# Side-chain swaps in a minibinder against an FeS cluster biogenesis protein

The target was an FeS cluster biogenesis domain-containing protein.

Target sequence: MAVTLTEAASSEIRRIMESEKREDAFVRMHIIGGGCSGLQYQLGFDTEFDPKADARYDHNGVSLVTRKKFALHLDGTTIDYQDGPIAAGFSVENPNYPNTGGCPGCGGG

Starting binder sequence: SLYRLRRRRPPEFLPLKGYSDEVIRLLREFLRRLERGELSEREIRRYLRRIERLAGGNMNAHAHMDKKGRMHIHIQAREGRKTHLFYFEAEPN

Structure prediction before any mutation:
Amino acid sequence: MAVTLTEAASSEIRRIMESEKREDAFVRMHIIGGGCSGLQYQLGFDTEFDPKADARYDHNGVSLVTRKKFALHLDGTTIDYQDGPIAAGFSVENPNYPNTGGCPGCGGG
Amino acid sequence: SLYRLRRRRPPEFLPLKGYSDEVIRLLREFLRRLERGELSEREIRRYLRRIERLAGGNMNAHAHMDKKGRMHIHIQAREGRKTHLFYFEAEPN
């Protein structure tokens, strides 16, 4: 089970990699926070891979790398890209995130 | 220094579910002023803090500077199980 990039997300990432001249990089996904507001994500290009600490997922010619310690939190997560008339940007849909809606004073604390 | 949006254009923001009109208006104001090169680093960070505060925990917004003096601005907006990732670059005028 893995973190998945859709074809649309992979295509946009490849476009950005070409534009920034980063074709020799991979995309690193960090979880930089969590709590009642849900997980906070960071995506960026990186070239330093640690086989002991990192997991790699290849989709449509793009390598996505995460720390192994986040594997259970990210299992089944899909990264998509929308460039439509409503909005443009990447999105992250994580099935492991509780369906609590907003954070009404730290969700059932 | 004042900072101008470096990228070709930001994504258009349309009303997100669960966000007040004030949050959306503030985002649009922020991006408009950034595109025009009207904001200092302090003002950019102030906008991001205001937007994050008004969004009530459904949005995270932050910025960092790179070695070349460019500002990297990240805004994450939750909409149910989906998180939208917006990214902008700005450089000094």
């Amino acid at each position: 089970m893995a973190v998945t990039l859709t074809e649309a997300a992979s295509s946009e990432i490849r476009r950005i990699m070409e534009s920034e001249k980063r074709e020799d990089a991979f995309v690193r996904m960090h979880i930089i926070g969590g709590g009642c507001s849900g997980l906070q994500y960071q995506l960026g290009f990186d070239t330093e891979f640690d086989p002991k600490a990192d997991a790699r997922y290849d989709h449509n010619g793009v390598s996505l790398v995460t720390r192994k310690k986040f594997a259970l939190h990210l299992d089944g997560t899909t990264i998509d890209y929308q460039d439509g008339p409503i909005a443009a940007g990447f999105s992250v849909e994580n099935p492991n995130y509780p369906n609590t809606g907003g954070c009404p004073g730290c969700g059932g604390g | 220094s004042l900072y101008r949006l470096r990228r070709r254009r930001p994504p258009e923001f349309l009303p997100l579910k669960g966000y007040s009109d004030e949050v959306i208006r503030l985002l649009r104001e922020f991006l408009r002023r950034l595109e025009r090169g009207e904001l200092s680093e302090r003002e950019i960070r102030r906008y991001l803090r205001r937007i994050e505060r008004l969004a009530g925990g459904n949005m995270n917004a932050h910025a960092h500077m790179d070695k070349k003096g460019r500002m990297h601005i990240h805004i994450q907006a939750r909409e149910g199980r989906k998180t939208h990732l917006f990214y902008f670059e700005a450089e000094p005028n």

Every structure and binding outcome reported here came from computation, not from experiment.

## 1. L14N/N58R

The first variant changed two binder loop residues, Leu14 and Asn58. Their original contacts were unknown because the starting binder could not be placed reliably on the target.

The variant was a better predicted binder and became the parent sequence. It adopted a defined pose, although Asn14 only grazed target Ile86 and Arg58 found no lasting partner. These sparse contacts did not explain the gain.

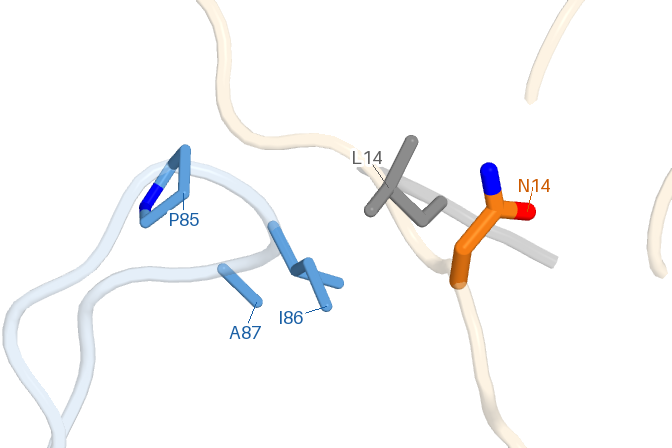
L14N near target Pro85, Ile86 and Ala87, with the old side chain gray, the new one orange and target residues blue. Only one of the repeated predictions is pictured each time, with dashes for its possible hydrogen bonds; the text counts only contacts that most of the models share.

## 2. K68E/H84M

Binder Lys68 lay in a loop without a regular target partner, while His84, on the third strand, lightly touched target Gln82, Phe90 and Ser91.

The pair was predicted to be harmful and was dropped. No reliable binding mode remained, and this variant alone could not show which swap was responsible.

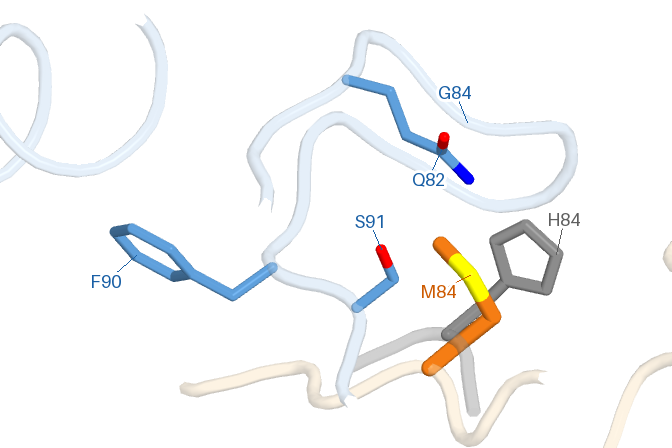
H84M with target Gln82, Gly84, Phe90 and Ser91.

## 3. N60L/L85V

On the binder's first strand, Asn60 hydrogen-bonded to target Gln40. Leu85, on the third, rested against target Leu43, Phe90 and Val92 and shared a backbone hydrogen bond with Phe90.

The result was a poorer predicted binder of uncertain placement, so the parent sequence stood. Leucine has no side-chain group for hydrogen bonding, and the shorter valine may have filled the hydrophobic patch less well.

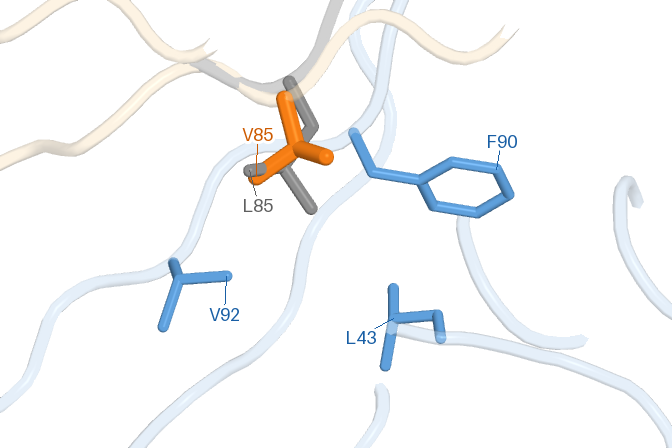
L85V beside target Leu43, Phe90 and Val92.

## 4. H84M

This swap was next made alone, replacing the binder histidine that brushed target Gln82, Phe90 and Ser91.

It was predicted to be harmful and was not kept. The pose again became uncertain, so H84M could have accounted for the loss in variant 2 without any contribution from K68E.

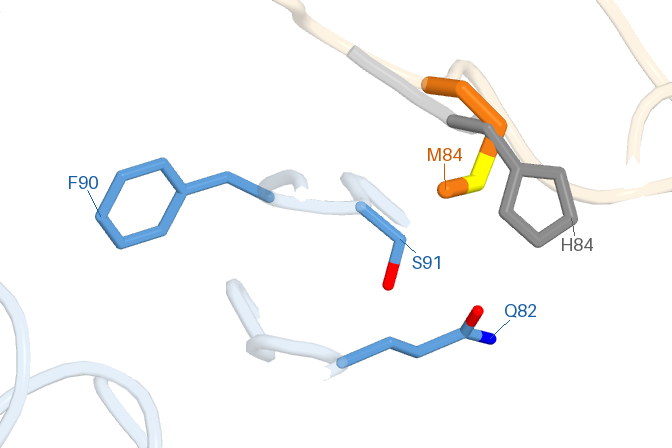
H84M beside target Gln82, Phe90 and Ser91.

## 5. E12R

This swap reversed the charge of binder Glu12, a loop residue in marginal contact with target Pro85 and Ile86.

It was predicted to be harmless but brought no gain, and the parent sequence was unchanged. Arg12 skimmed a longer stretch of the target, from Gly84 to Ala88, probably too loosely to matter.

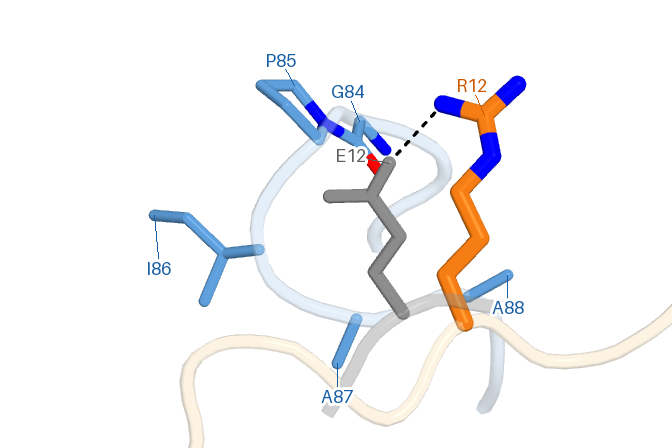
E12R along target residues Gly84 to Ala88.

## 6. H84Q

Binder His84, at the fringe of target Gln82, Phe90 and Ser91, was changed to glutamine.

This gave a poorer predicted binder with no dependable pose, and it was discarded. Polar and nonpolar replacements had now fared alike, suggesting that this parent sequence relied on the histidine ring in a way its faint contacts did not reveal.

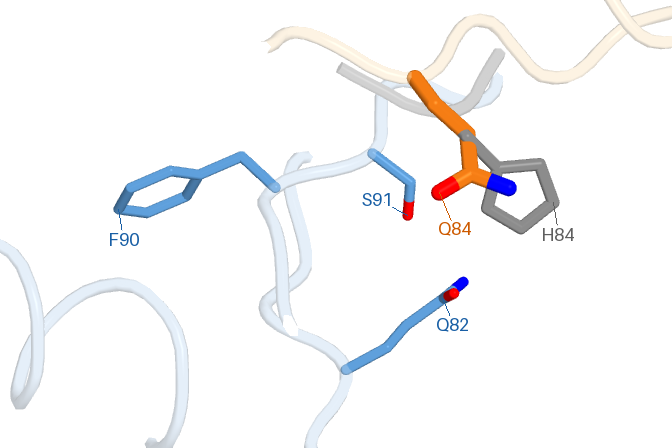
H84Q with target Gln82, Phe90 and Ser91.

## 7. E12V/Q76L

Binder Glu12 grazed target Pro85 and Ile86. Gln76, on the second strand, lay against target Gln40 and Tyr41 and hydrogen-bonded to the Tyr41 backbone.

The combination was predicted to be very harmful and was rejected. The binder had no settled position, plausibly because leucine could not supply the amide's hydrogen bond, although Val12 may have contributed.

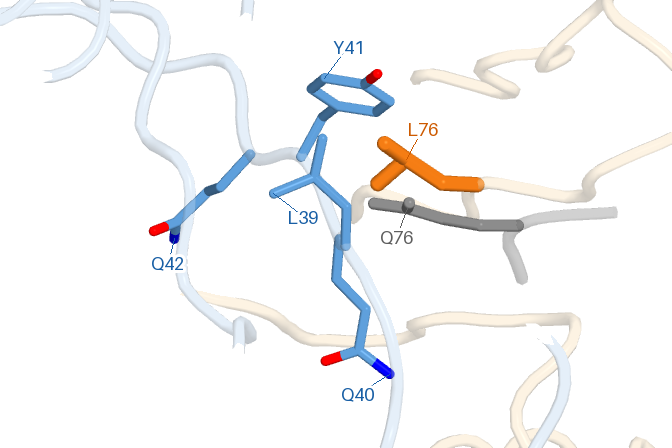
Q76L opposite target residues Leu39 to Gln42.

## 8. R78P/E89I

Arg78, on the binder's second strand, hydrogen-bonded to the backbone of target Ser37. Glu89, on the third, made no consistent contact.

A far better predicted binder resulted, and it became the parent sequence. In a shifted pose, Pro78 rested on target Ser37, and Ile89 on target Glu20 and Phe45. Binder Asn14 gained a backbone hydrogen bond with target Ile86, while binder His62 and His64 met target Ile32 and Gln42, respectively. Isoleucine probably suited a site with an aromatic ring and a negative charge better than glutamate did, but its effect was not separated from that of proline.

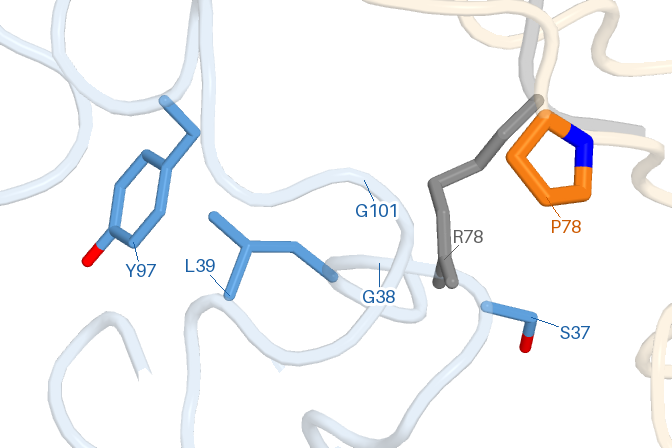
R78P near target Ser37, Gly38, Leu39 and Tyr97.

## 9. R9K/H72N/Q76E/L85F

Binder Arg9 had no regular partner, whereas His72 leaned on target Phe45. Binder Gln76 hydrogen-bonded to the backbone of target Leu39 and Tyr41, and Leu85 covered the target's Leu43, Phe90 and Val92.

Together the swaps were predicted to be very harmful, and none was kept. No credible pose emerged. Possible causes included lost ring packing at position 72, crowding at 85 and the inability of glutamate's carboxylate to donate hydrogen bonds at 76.

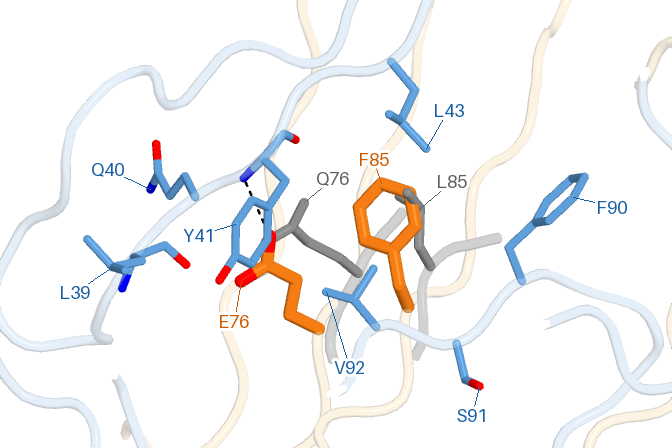
L85F and Q76E with target residues including Leu39, Tyr41, Leu43, Phe90 and Val92.

## 10. E12R/N60H

Binder Glu12 now brushed target Ile86 and Ala87, and Asn60 still hydrogen-bonded to target Gln40.

The variant was a much poorer predicted binder and was set aside. Binder Arg12 reached target Asp83 and binder Leu27 met target Ile86, but His60 held no contact. The interactions that binder Asn14, His62 and His64 had gained in variant 8 disappeared. Such scattered losses suggested a change in how the whole binder sat, more than an unsuitable side chain.

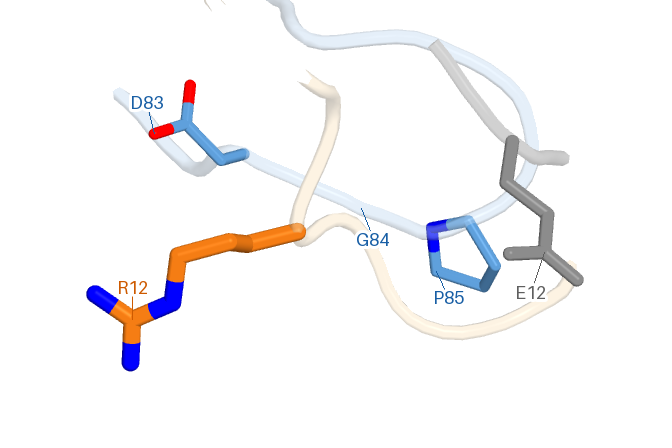
E12R near target Asp83, Gly84 and Pro85, with the old binder superimposed on the new pose.

## 11. N60H/K68E

The swap at binder Asn60, the hydrogen-bond partner of target Gln40, was paired with a charge reversal at the unengaged binder Lys68.

This pairing was predicted to be helpful and was carried forward. Glu68 formed a salt bridge with target Arg22, and His60 lay against target Gln40. Binder His62 gained a hydrogen bond to target Gln42, although Gln76 lost its bond to target Leu39. The new charge pair was a plausible source of the gain, but neither swap was tested alone.

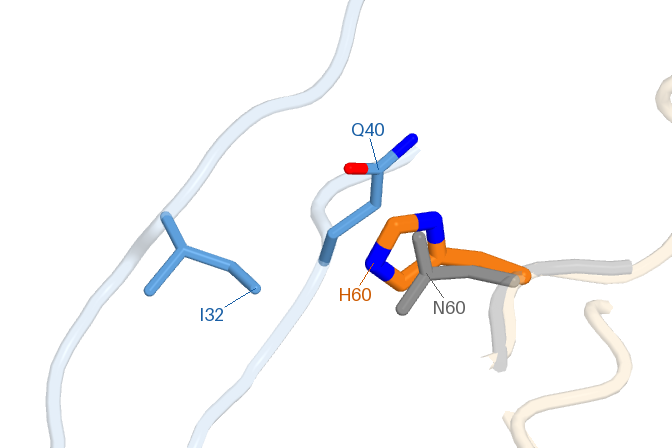
N60H beside target Ile32 and Gln40.

## 12. L85F/I89V

Both swaps fell on the binder's third strand, where Leu85 contacted target Leu43, Phe90 and Val92, and Ile89 contacted target Glu20 and Phe45.

They produced a far poorer predicted binder, which could not be placed reliably and was dropped. Both side chains remained hydrophobic, so shape was the likely problem: phenylalanine may have been too bulky, valine too short, or both.

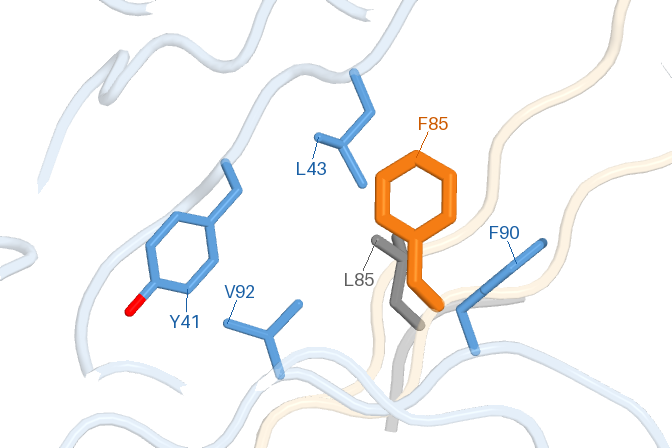
L85F among target Tyr41, Leu43, Phe90 and Val92.

## 13. R9P/E12Y/Q76N/K82R

In the parent sequence, Arg9 formed a salt bridge with target Asp83, and Glu12 grazed target Ile86 and Ala87. Binder Gln76 bonded to the backbone of target Tyr41, and Lys82 rested on target Ser91.

The set was predicted to be very harmful and was not adopted. Pro9 lost the salt bridge, Tyr12 stayed peripheral and Asn76 preserved the glutamine's contacts. Binder Arg82 and Arg7 gained salt bridges with target Glu93 and Glu12, respectively. However, binder His64 lost a hydrogen bond to target Leu43, and Ile89 left target Phe45. The losses apparently outweighed the new charge pairs.

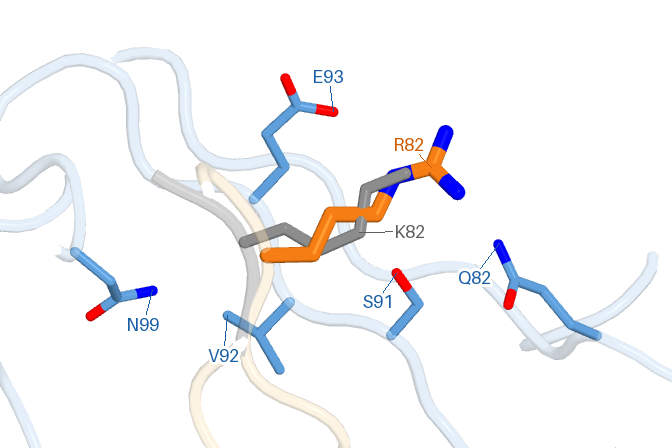
K82R with target residues including Ser91, Glu93 and Asn99.

## 14. H64Y/R70N/G80L/R81F

Binder His64 contacted target Gln42 and the Leu43 backbone, and Arg70 formed a salt bridge with target Glu20. In a binder loop, Gly80 skimmed target Tyr97 and Pro98, while Arg81 touched target Pro95 and shared a backbone hydrogen bond with Asn94.

This was a much poorer predicted binder, leaving the parent sequence in place. Without a trustworthy pose the cause was unclear. Removing the charge at position 70 and replacing a flexible loop glycine were both candidates.

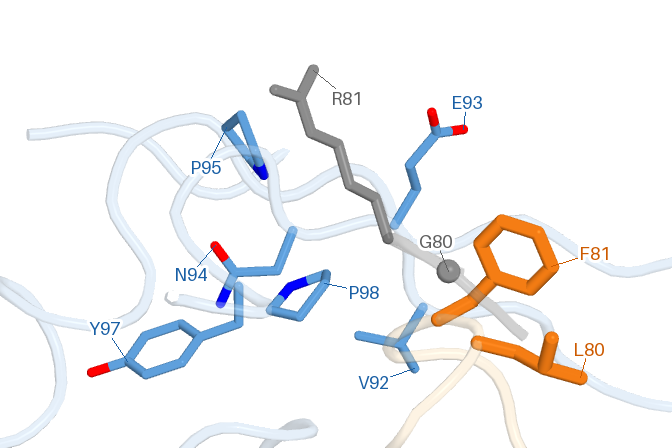
R81F and G80L near target Asn94, Pro95, Tyr97 and Pro98, with the variant superimposed on the earlier pose.

## 15. P15K/H84M

Binder Pro15 sat in a loop with no persistent contact, and His84 now only brushed target Phe90.

The swaps were predicted to be harmless, with no clear benefit, and were not retained. Lys15 grazed target Ile86, and Met84 settled against target Gln82, Gly89 and Ser91. Gains elsewhere seemed to be offset by losses, including the backbone bond between binder Arg81 and target Asn94. The earlier penalty for methionine therefore appeared to depend on the surrounding sequence.

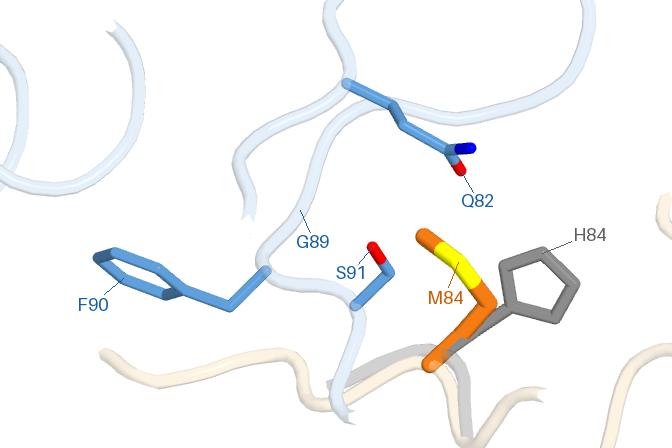
H84M with target Gln82, Gly89, Phe90 and Ser91.

## 16. E12R/F13V/P15K/H84M

Two loop swaps were added to the preceding pair. Binder Phe13 and Pro15 had no regular partners, Glu12 lightly touched target Ile86 and Ala87, and His84 grazed target Phe90.

The variant was a better predicted binder and became the parent sequence. Arg12 formed a salt bridge with target Asp83 and hydrogen bonds to the backbone of Gly84 and Ala88. Binder Lys15 and Asn14 gained bonds to the backbone of target Ile86 and Pro85, respectively, and Met84 lay on target Gly89 and Ser91. Comparison with variant 15 pointed to the addition of E12R/F13V, which may have seated the binder loop closely enough for these bonds to form.

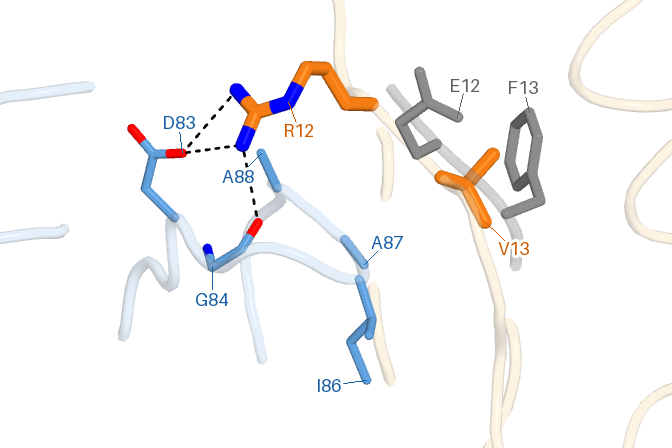
E12R and F13V alongside target Asp83, Gly84, Ile86, Ala87 and Ala88.

## 17. L31R

Leu31, in the binder's first helix, had no sustained contact with the target.

Its replacement by arginine was predicted to be helpful and was kept. Arg31 also lacked a partner, so any effect was presumably indirect. Binder Arg7 gained a hydrogen bond to target Tyr81, and binder Tyr87 took over from His64 in bonding to the backbone of target Leu43.

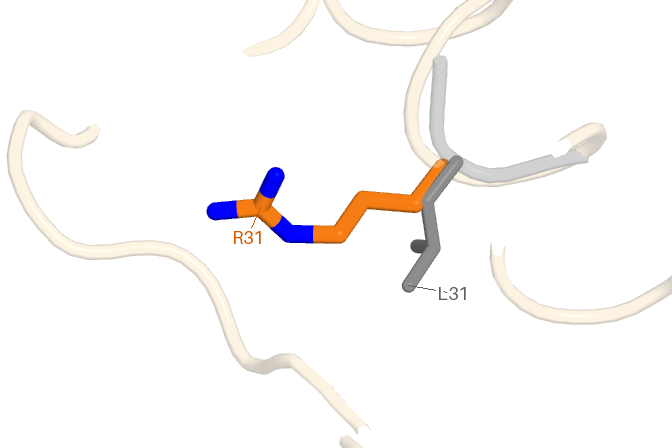
L31R, with no target residue near enough to be shown.

## 18. R70A/L85G

Binder Arg70 held target Glu20 through a salt bridge and a bond to its backbone, while lying against the like-charged Arg22. Binder Leu85 contacted target Leu43 and Val92 and paired with the Phe90 backbone.

Truncating both was predicted to be very harmful, and the variant was rejected. No defined pose survived, probably because a charge pair and hydrophobic packing were removed together. Glycine may also have loosened the strand.

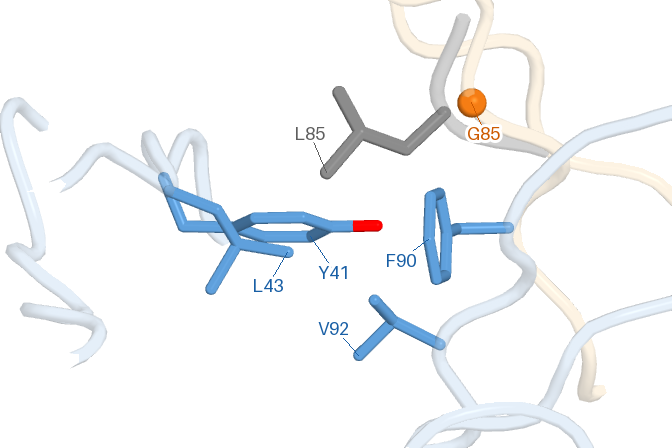
L85G with target Tyr41, Leu43, Phe90 and Val92.

## Final design and target preferences

Variant 17 was the best design and a far better predicted binder than the start. It carried E12R/F13V/L14N/P15K/L31R/N58R/N60H/K68E/R78P/H84M/E89I.

Final binder sequence: SLYRLRRRRPPRVNKLKGYSDEVIRLLREFRRRLERGELSEREIRRYLRRIERLAGGRMHAHAHMDKEGRMHIHIQAPEGRKTMLFYFIAEPN

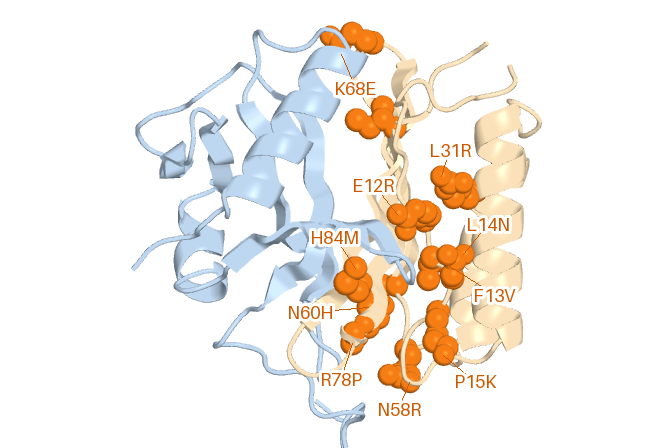
The final complex, with the target pale blue, the binder pale orange and side chains that differ from the start as orange spheres.

The predictions favored a binder whose third strand paired, through Thr83 and Leu85, with the backbone of target Val92 and Phe90. Along that strand, Leu85, Tyr87 and Ile89 supplied hydrophobic cover for target Leu43, Phe45, Phe90 and Val92. On the other strands, histidines at 60, 62, 64 and 74 met target Gln40 and Gln42, His72 met target Phe45, and an amide at 76 bonded to the target backbone.

Around this core, the favored designs had complementary charges: binder Arg9 and Arg12 for target Asp83, Arg7 for target Glu12, Arg70 for target Glu20, and Glu68 for target Arg22. Binder residues 12 to 15 added hydrogen bonds to the target backbone between Gly84 and Ala88.

The predictions disfavored every variant that resized binder Leu85 or replaced Gln76 or Arg70, although those swaps always came with others. E12R, N60H and H84M each appeared in both poorer and better predicted binders, so they were favored only in particular combinations. Overall, the predictions favored preserving the fit of the core while adding charge pairs and backbone hydrogen bonds at its edges.